# Fitting a helical minibinder to elongation factor P

How does a small helical protein grip a surface where greasy side chains lie among charges and exposed backbone? Burying a hydrophobic group is usually favorable, but a polar group that loses its water needs a new partner. That is the problem posed by this site, built of strands and loops, on bacterial elongation factor P.

Our target is: MLSYSDLRPGTAFIMDGDPYVVLEYNFLRMQQRKPVAQTKIKNLRTGKTIQRTFHQNESFKEAEIGKETIIYIYNNRGKYWFHKEGNRKERFSIDTSVLGNAVNFLKENTEVTASIFKKDIINISIPVKMDLQVTETPPGVRGNTAQGGSKEAILETGYKLQVPFFINPGDIVRVNTETGEYTERVEKV

Our starting binder, with three helices, is: QLAREFRRFAALFSQQLAAARSEREAARVFERFTREFERRFGPSPYFFDFVQIYQQALERRRQ

The predicted pose of the binder on its target:
């Protein structure tokens, strides 16, 4: 159990059924008054940040945020299916609200790190560098990129991005999954 | 490139955490870098990684 004075920066705790992390903490002691803890806290489920003052009689459970490796299987009828590492029979889907932009880079057998609160996956993290095959791209018009010479390519995931003119269909390219940008050709196929 | 930018951010954060002489000083570093994180990255999955760096630093200090 965490008391109001235990809610120091970086502490994770449960309030109203949700996990929060303390971002800022100020212990305020006024003459002849009970001290209070002024905080800035972030709801880890919703991402919302609020300011809250806590009093001496308030206590909270620590929030345990677990991490597990899960493996992407496929998209089937609009649902994105995963299994636990080492257990292909235990399958589950994750809502696109949690997956966000990651859906653009998931390919079969992608290892994903899930952040877990109790039994809920509240966040996922894909590798920052993903190697993905180009499925479609027009022939190059010019071989140099000095004047923004690039062309659109479609990856095996359906994601569209700009690549250098020398990229051909079948090539494997490395993409930064946070920026969505081409970084290099890994393999010529 | 956000990944490269986060790696630089995390490295500087880790460096300043290691230089902190107390948990109080480390907490002030964390508060400062939290504001910087929000400013530079906004809503981002890197937030979980950022927080974990701090939590691990606190664990090491308490051993």

All structures and binding outcomes here are computed rather than measured. Each step mutates the best design so far, which I call the reference.

## Step 1: T34A/F48L

My read on T34A/F48L is a predicted gain in affinity. Binder Thr34 rests against target Leu23, which alanine only grazes. Binder Phe48 contacts target Leu44, Ser115, Ile122 and Asn123, whereas leucine meets Leu44 and Ile65. Polar links to target Lys40 and Lys67 disappear, but binder Val51 gains target Val21. Perhaps smaller side chains let the helices settle differently. Both mutations carry forward.

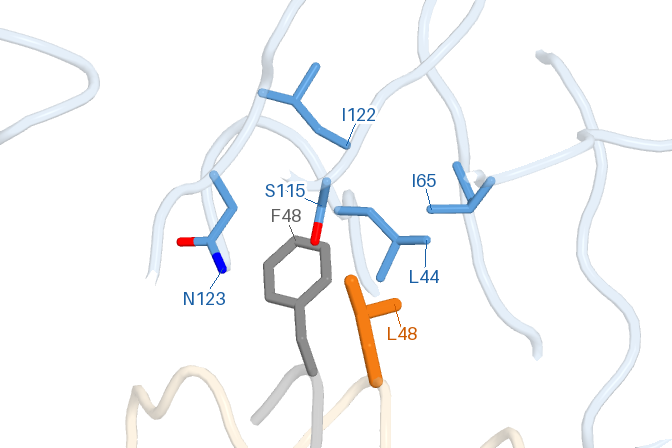
F48L, with the old side chain gray, the new one orange, and target Leu44, Ile65, Ser115, Ile122 and Asn123 blue. Here and below, any dashes link polar atoms that lie close in one sampled model; only those that persist from model to model count as bonds in the text.

## Step 2: E31K/D49E

The binder with E31K/D49E is predicted to outbind the reference. Binder position 31 stays against target Pro9 and Glu24 but loses its hydrogen bond to Tyr25's backbone, and position 49 gives up its salt bridge to target Lys67. Meanwhile, binder Leu48 picks up target Ile122 and Asn123. Removing a negative charge beside Glu24 may relieve repulsion. We keep both mutations.

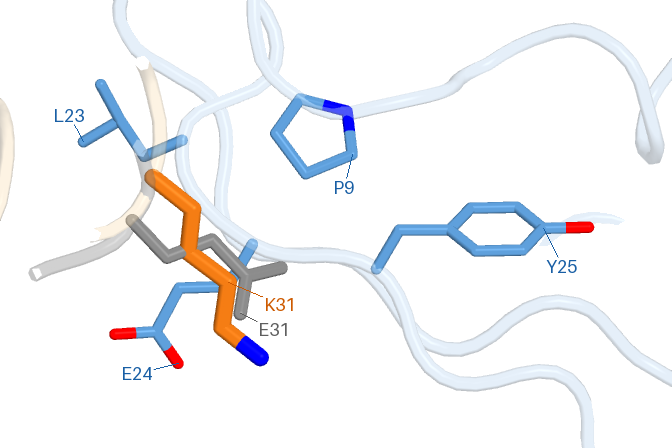
E31K with target Pro9, Leu23, Glu24 and Tyr25.

## Step 3: F47I/E49Q

With F47I/E49Q, the binder ranks far below the reference in predicted binding. Binder Phe47 spans target Val21, Leu23, Lys42 and Leu44; isoleucine misses Leu23. Other binder residues take up Leu23, but Ala27 and Lys31 let go of target Pro9. Position 49 has no stable partner either way, so I suspect the lost ring.

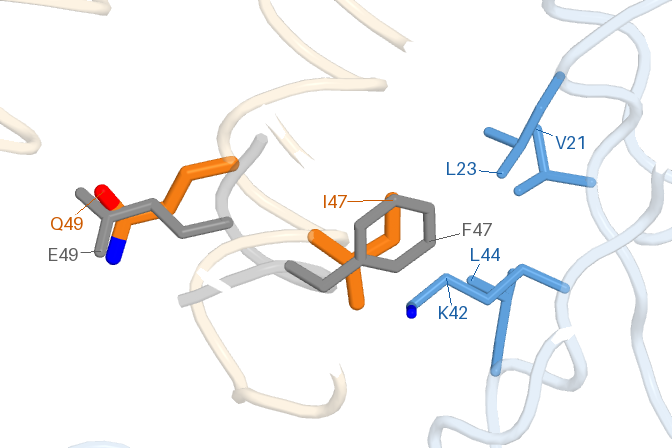
F47I/E49Q with target Val21, Leu23, Lys42 and Leu44.

## Step 4: E23D/F30V/P45I/F47Y

Here we examine E23D/F30V/P45I/F47Y, and predicted binding is greatly diminished. No reliable pose emerges, so we have only the old contacts. Binder Phe30 covers target Pro9, Gly10, Val21 and Leu23, while binder Glu23 and Pro45 hardly engage. Valine may leave a gap, and Tyr47 may bury a hydroxyl without a partner.

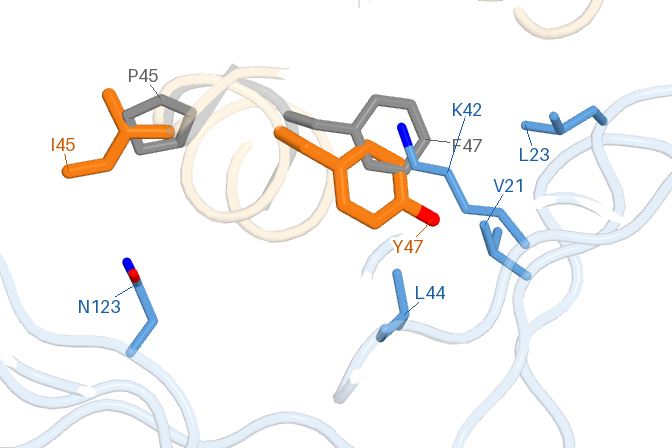
F47Y and P45I, laid onto the earlier pose, with target Val21, Leu23, Lys42, Leu44 and Asn123.

## Step 5: E23S/L48Q

For E23S/L48Q, the computed verdict is strongly detrimental. Binder position 23 has no lasting contact before or after. In the reference, Leu48 nestles among target Leu44, Ser115, Ile122 and Asn123; glutamine instead hydrogen-bonds to the backbone of target Ser150, in a different pose. An amide probably suits the original, partly hydrophobic patch poorly.

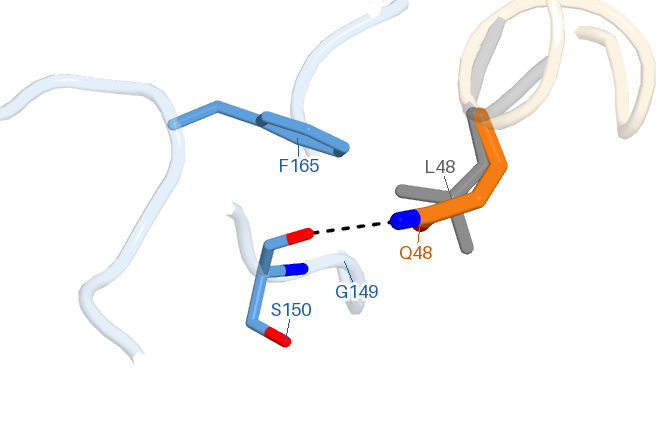
L48Q, with the old binder laid onto the new pose, beside target Gly149, Ser150 and Phe165.

## Step 6: K31D/Q56N

I read K31D/Q56N as a large loss in predicted affinity. The variant cannot be placed with confidence. Binder Gln56 has no regular partner, but Lys31 lies against target Pro9 and Glu24, where aspartate would bring back a negative charge on a shorter side chain. Repulsion and poorer packing are both plausible.

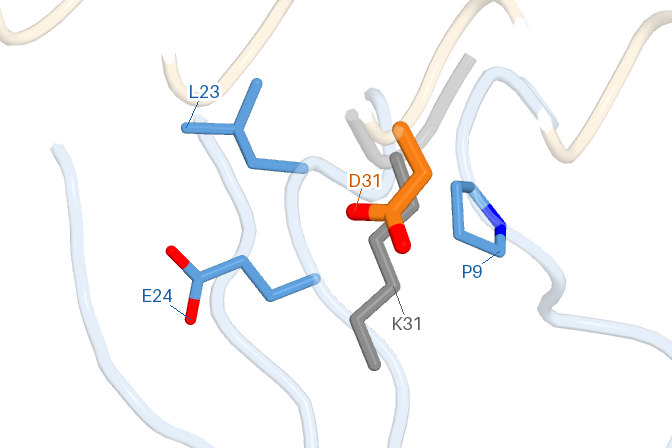
K31D with target Pro9, Leu23 and Glu24.

## Step 7: F30N/Q52F/Y54M/Q55F

The binder with F30N/Q52F/Y54M/Q55F is predicted to underperform the reference badly, and its pose is uncertain. It removes the binder's Phe30 and Tyr54 rings from target Gly10. It also adds bulk where binder Gln52 meets target Ile65 and Gln55 skims target Gly10, Ala12 and Ala63. We cannot separate these effects.

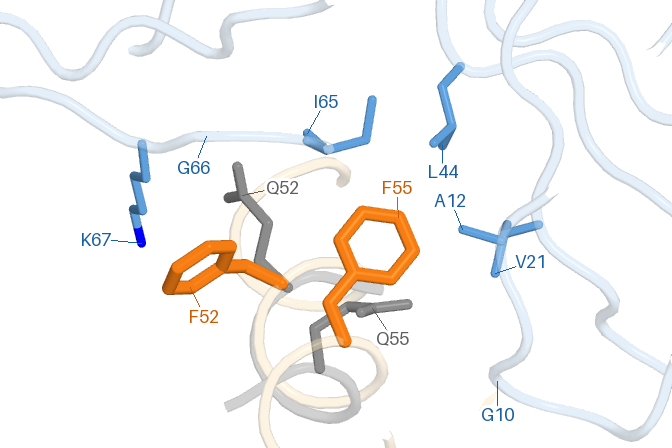
Q55F and Q52F with target Gly10, Ala12, Ile65, Gly66 and Lys67.

## Step 8: Q1V/F30K/R35K/F47N

With Q1V/F30K/R35K/F47N, expected binding falls far below the reference, with no dependable pose. Binder Gln1 only brushes the target, while Arg35 forms a salt bridge with target Glu24. Lysine preserves that charge, so my stronger suspicion falls on replacing both phenylalanines over target Val21 and Leu23 with polar residues.

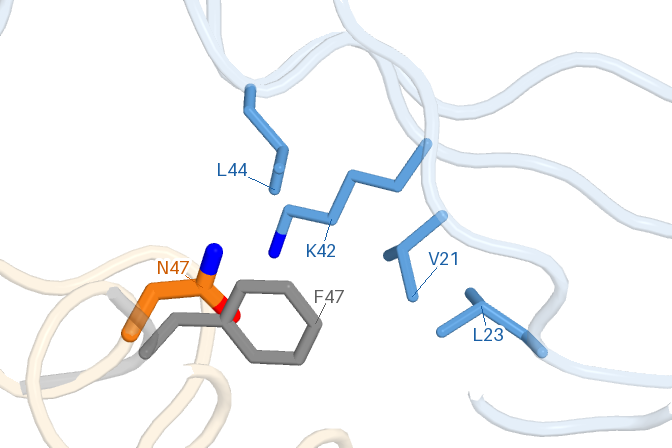
F47N, laid onto the earlier pose, with target Val21, Leu23, Lys42 and Leu44.

## Step 9: Y46N/L48N

Now consider Y46N/L48N: modelled binding is sharply weakened, and the placement is unresolved. Binder Tyr46 leans on target Glu178 and hydrogen-bonds to it, and asparagine may be too short to do either. Asn48 would again offer an amide to target Leu44 and Ile122.

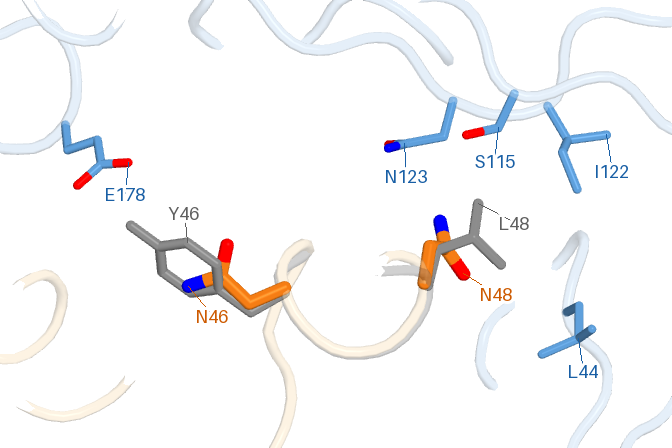
L48N and Y46N, laid onto the earlier pose, with target Leu44, Ser115, Ile122, Asn123 and Glu178.

## Step 10: A3R/L48F/Q52R/Q55K

The computed verdict on A3R/L48F/Q52R/Q55K is strongly unfavorable, with no trustworthy pose. In the reference, binder Ala3 touches target Glu178, and Gln52 and Gln55 lie by target Ile65 and Ala63. Phe48 fits in the starting design, so the added positive charges may be the greater burden, though nothing isolates them.

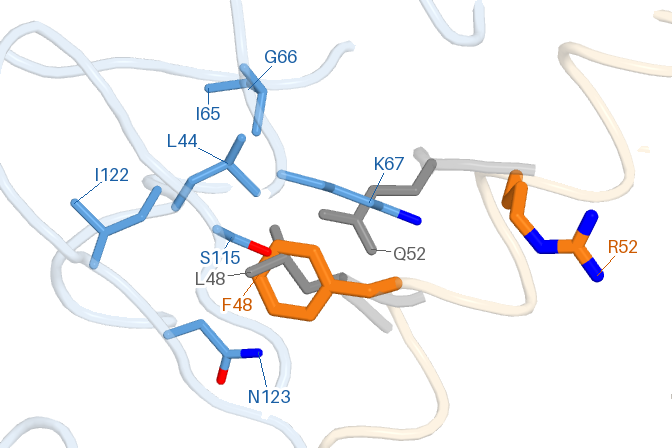
L48F and Q52R with target Leu44, Ile65, Lys67, Ile122 and Asn123.

## Step 11: R28E/K31Q/F41L/Q52Y

My read on R28E/K31Q/F41L/Q52Y is a gain in predicted affinity. Binder position 52 trades target Ile65 for Gly66 and Lys67, and binder Glu49 gains a salt bridge to that lysine. A flat ring may suit the backbone that glycine leaves exposed. Gln31 keeps target Pro9 and Glu24, so a positive charge there seems unnecessary. Positions 28 and 41 have no persistent contacts to explain any effect. All four mutations enter the reference.

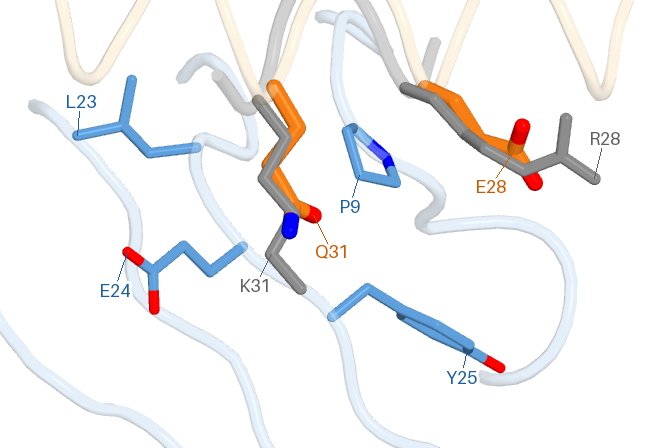
K31Q and R28E with target Pro9, Leu23, Glu24 and Tyr25.

## Step 12: E49Q/Q55L

The binder with E49Q/Q55L is expected to underperform this new reference. Gln49 loses the salt bridge to target Lys67. Binder Gln55 hydrogen-bonds to the backbone of target Ala63 and Ile65, whereas leucine simply rests on Ala12 and Ile65. The new packing apparently fails to repay the lost polar bonds.

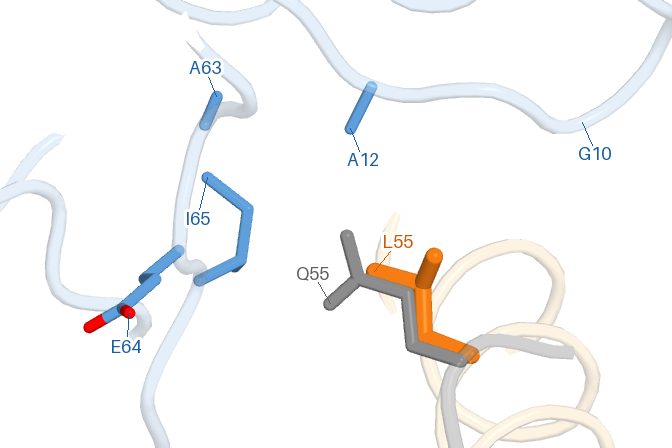
Q55L with target Gly10, Ala12, Ala63, Glu64 and Ile65.

## Step 13: A27Y/Y54N

With A27Y/Y54N, the binder ranks alongside the reference in predicted binding. Tyr27 keeps alanine's contact with target Pro9 and adds Arg8. Binder position 54 swaps packing against target Gly10 for a hydrogen bond to its backbone. Both mutations may be neutral, or they may cancel. Neither carries forward.

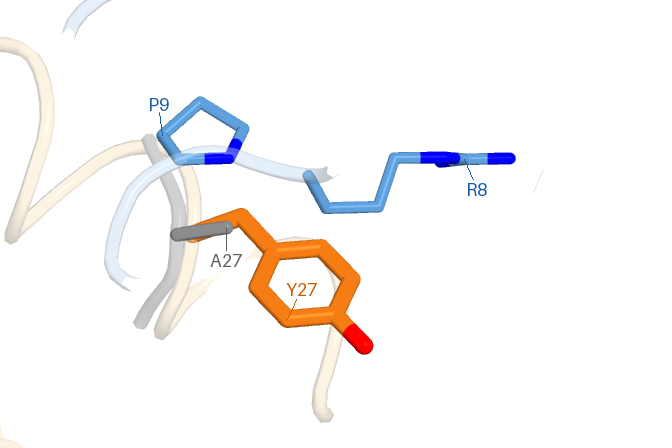
A27Y with target Arg8 and Pro9.

## Step 14: F30I/R35V/E38K/L48Q

Here we test F30I/R35V/E38K/L48Q, and computed binding drops steeply, leaving no convincing pose. Binder Arg35 and Glu38 pair with target Glu24 and Lys40, respectively. Valine cannot make the first bridge, and lysine would oppose Lys40. The packing residues Phe30 and Leu48 change too, so several causes are possible.

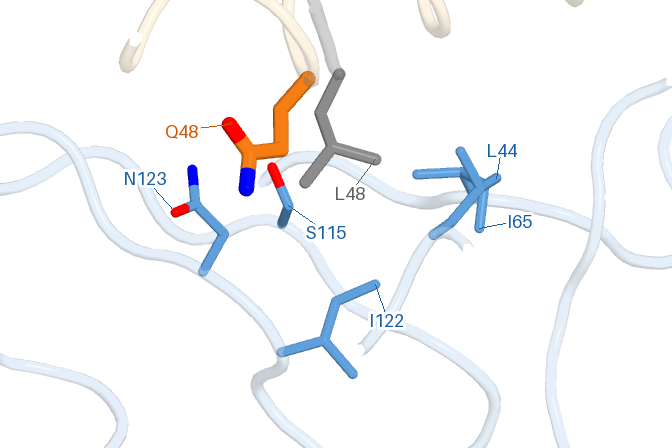
L48Q, laid onto the earlier pose, with target Leu44, Ile65, Ser115, Ile122 and Asn123.

## Step 15: F47I/E49Q

For F47I/E49Q on the current reference, the computed verdict is detrimental. Binder Ile47 retains only target Lys42, losing Val21, Leu23 and Leu44. Position 49 exchanges its bridge to target Lys67 for a glancing touch on Ser125. As in step 3, isoleucine seems unable to cover what the ring covers, though it is never tested alone.

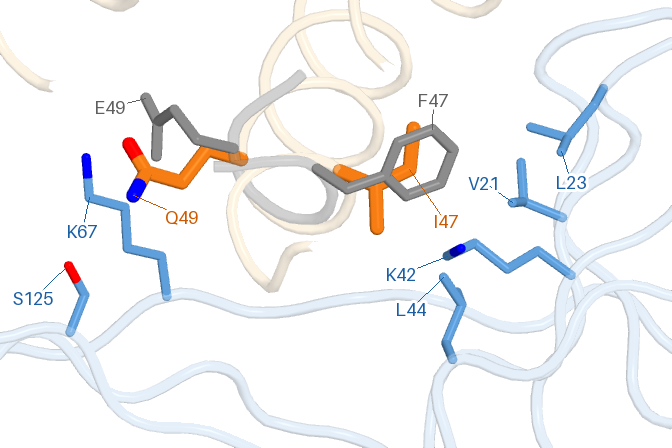
F47I/E49Q with target Val21, Leu23, Lys42, Leu44, Lys67 and Ser125.

## Step 16: A3L/F30T/R35K/E49D

I read A3L/F30T/R35K/E49D as a large predicted loss of affinity, without a credible pose. Leucine adds bulk where binder Ala3 meets target Val128, and threonine removes the ring over target Pro9, Gly10 and Val21. Lys35 and Asp49 keep their charges, but their shorter reach may strain the bridges to target Glu24 and Lys67.

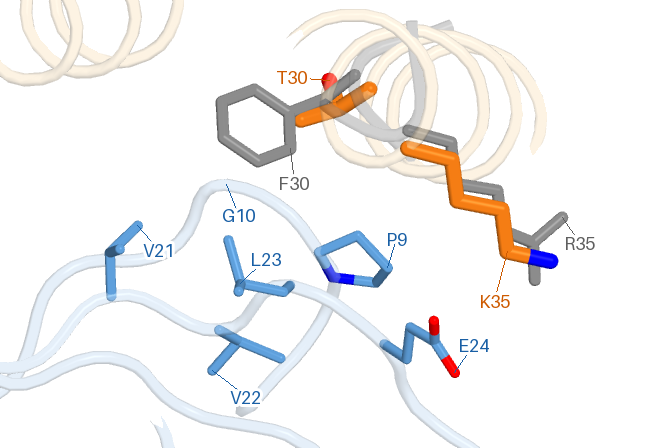
F30T and R35K with target Pro9, Gly10, Val21, Leu23 and Glu24.

## Step 17: L48P/E49R

The binder with L48P/E49R is predicted to trail the reference by a wide margin. Of leucine's target partners, Pro48 keeps only Asn123, and Arg49 loses the bridge to target Lys67. Binder Gln55 also loses its hydrogen bonds to the target backbone. Proline may distort the third helix, while arginine may be repelled by the lysine.

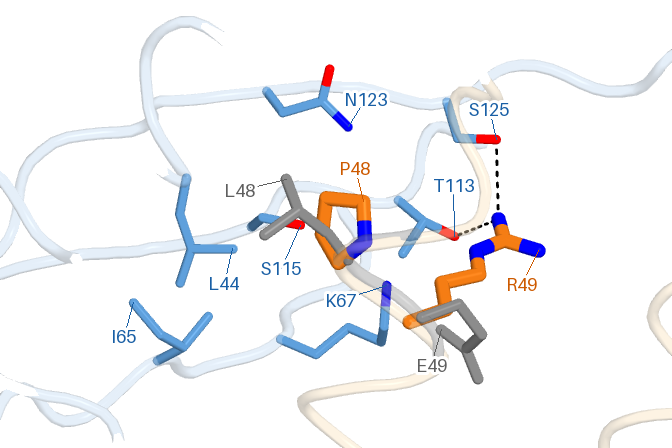
L48P/E49R with target Leu44, Ile65, Lys67, Ser115 and Asn123.

## The design with R28E/E31Q/T34A/F41L/F48L/D49E/Q52Y

The best design comes from step 11, building on steps 1 and 2. It has a confidently modelled interface and is predicted to bind far better than the start.

Its sequence is: QLAREFRRFAALFSQQLAAARSEREAAEVFQRFAREFERRLGPSPYFLEFVYIYQQALERRRQ

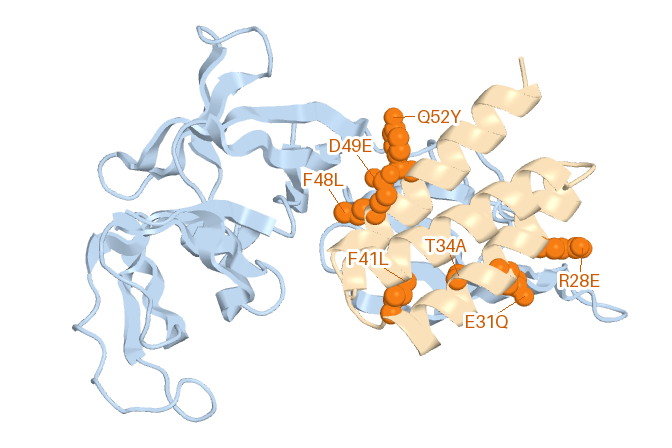
The final complex, with the target pale blue, the binder pale orange, and side chains that differ from the start as orange spheres.

So what does this target want? The predictions favor a hydrophobic center: binder Phe30 over target Pro9, Gly10 and Val21, Phe47 across target Val21, Leu23 and Leu44, and Leu48 against target Leu44 and Ile122, supported by binder Val51.

Around that center, they favor matched charges, with binder Arg35, Glu38 and Glu49 facing target Glu24, Lys40 and Lys67. They also favor binder Tyr46 at target Glu178, Tyr52 along target Gly66 and Lys67, Gln55 bonding to the target backbone, and glutamine or lysine at binder position 31.

Because these mutations all come in groups, each preference is an inference. Still, the predictions argue against giving up the binder's phenylalanines at 30 and 47, putting an amide or proline at 48, placing an acid beside target Glu24, or turning positive charges toward the target's lysines.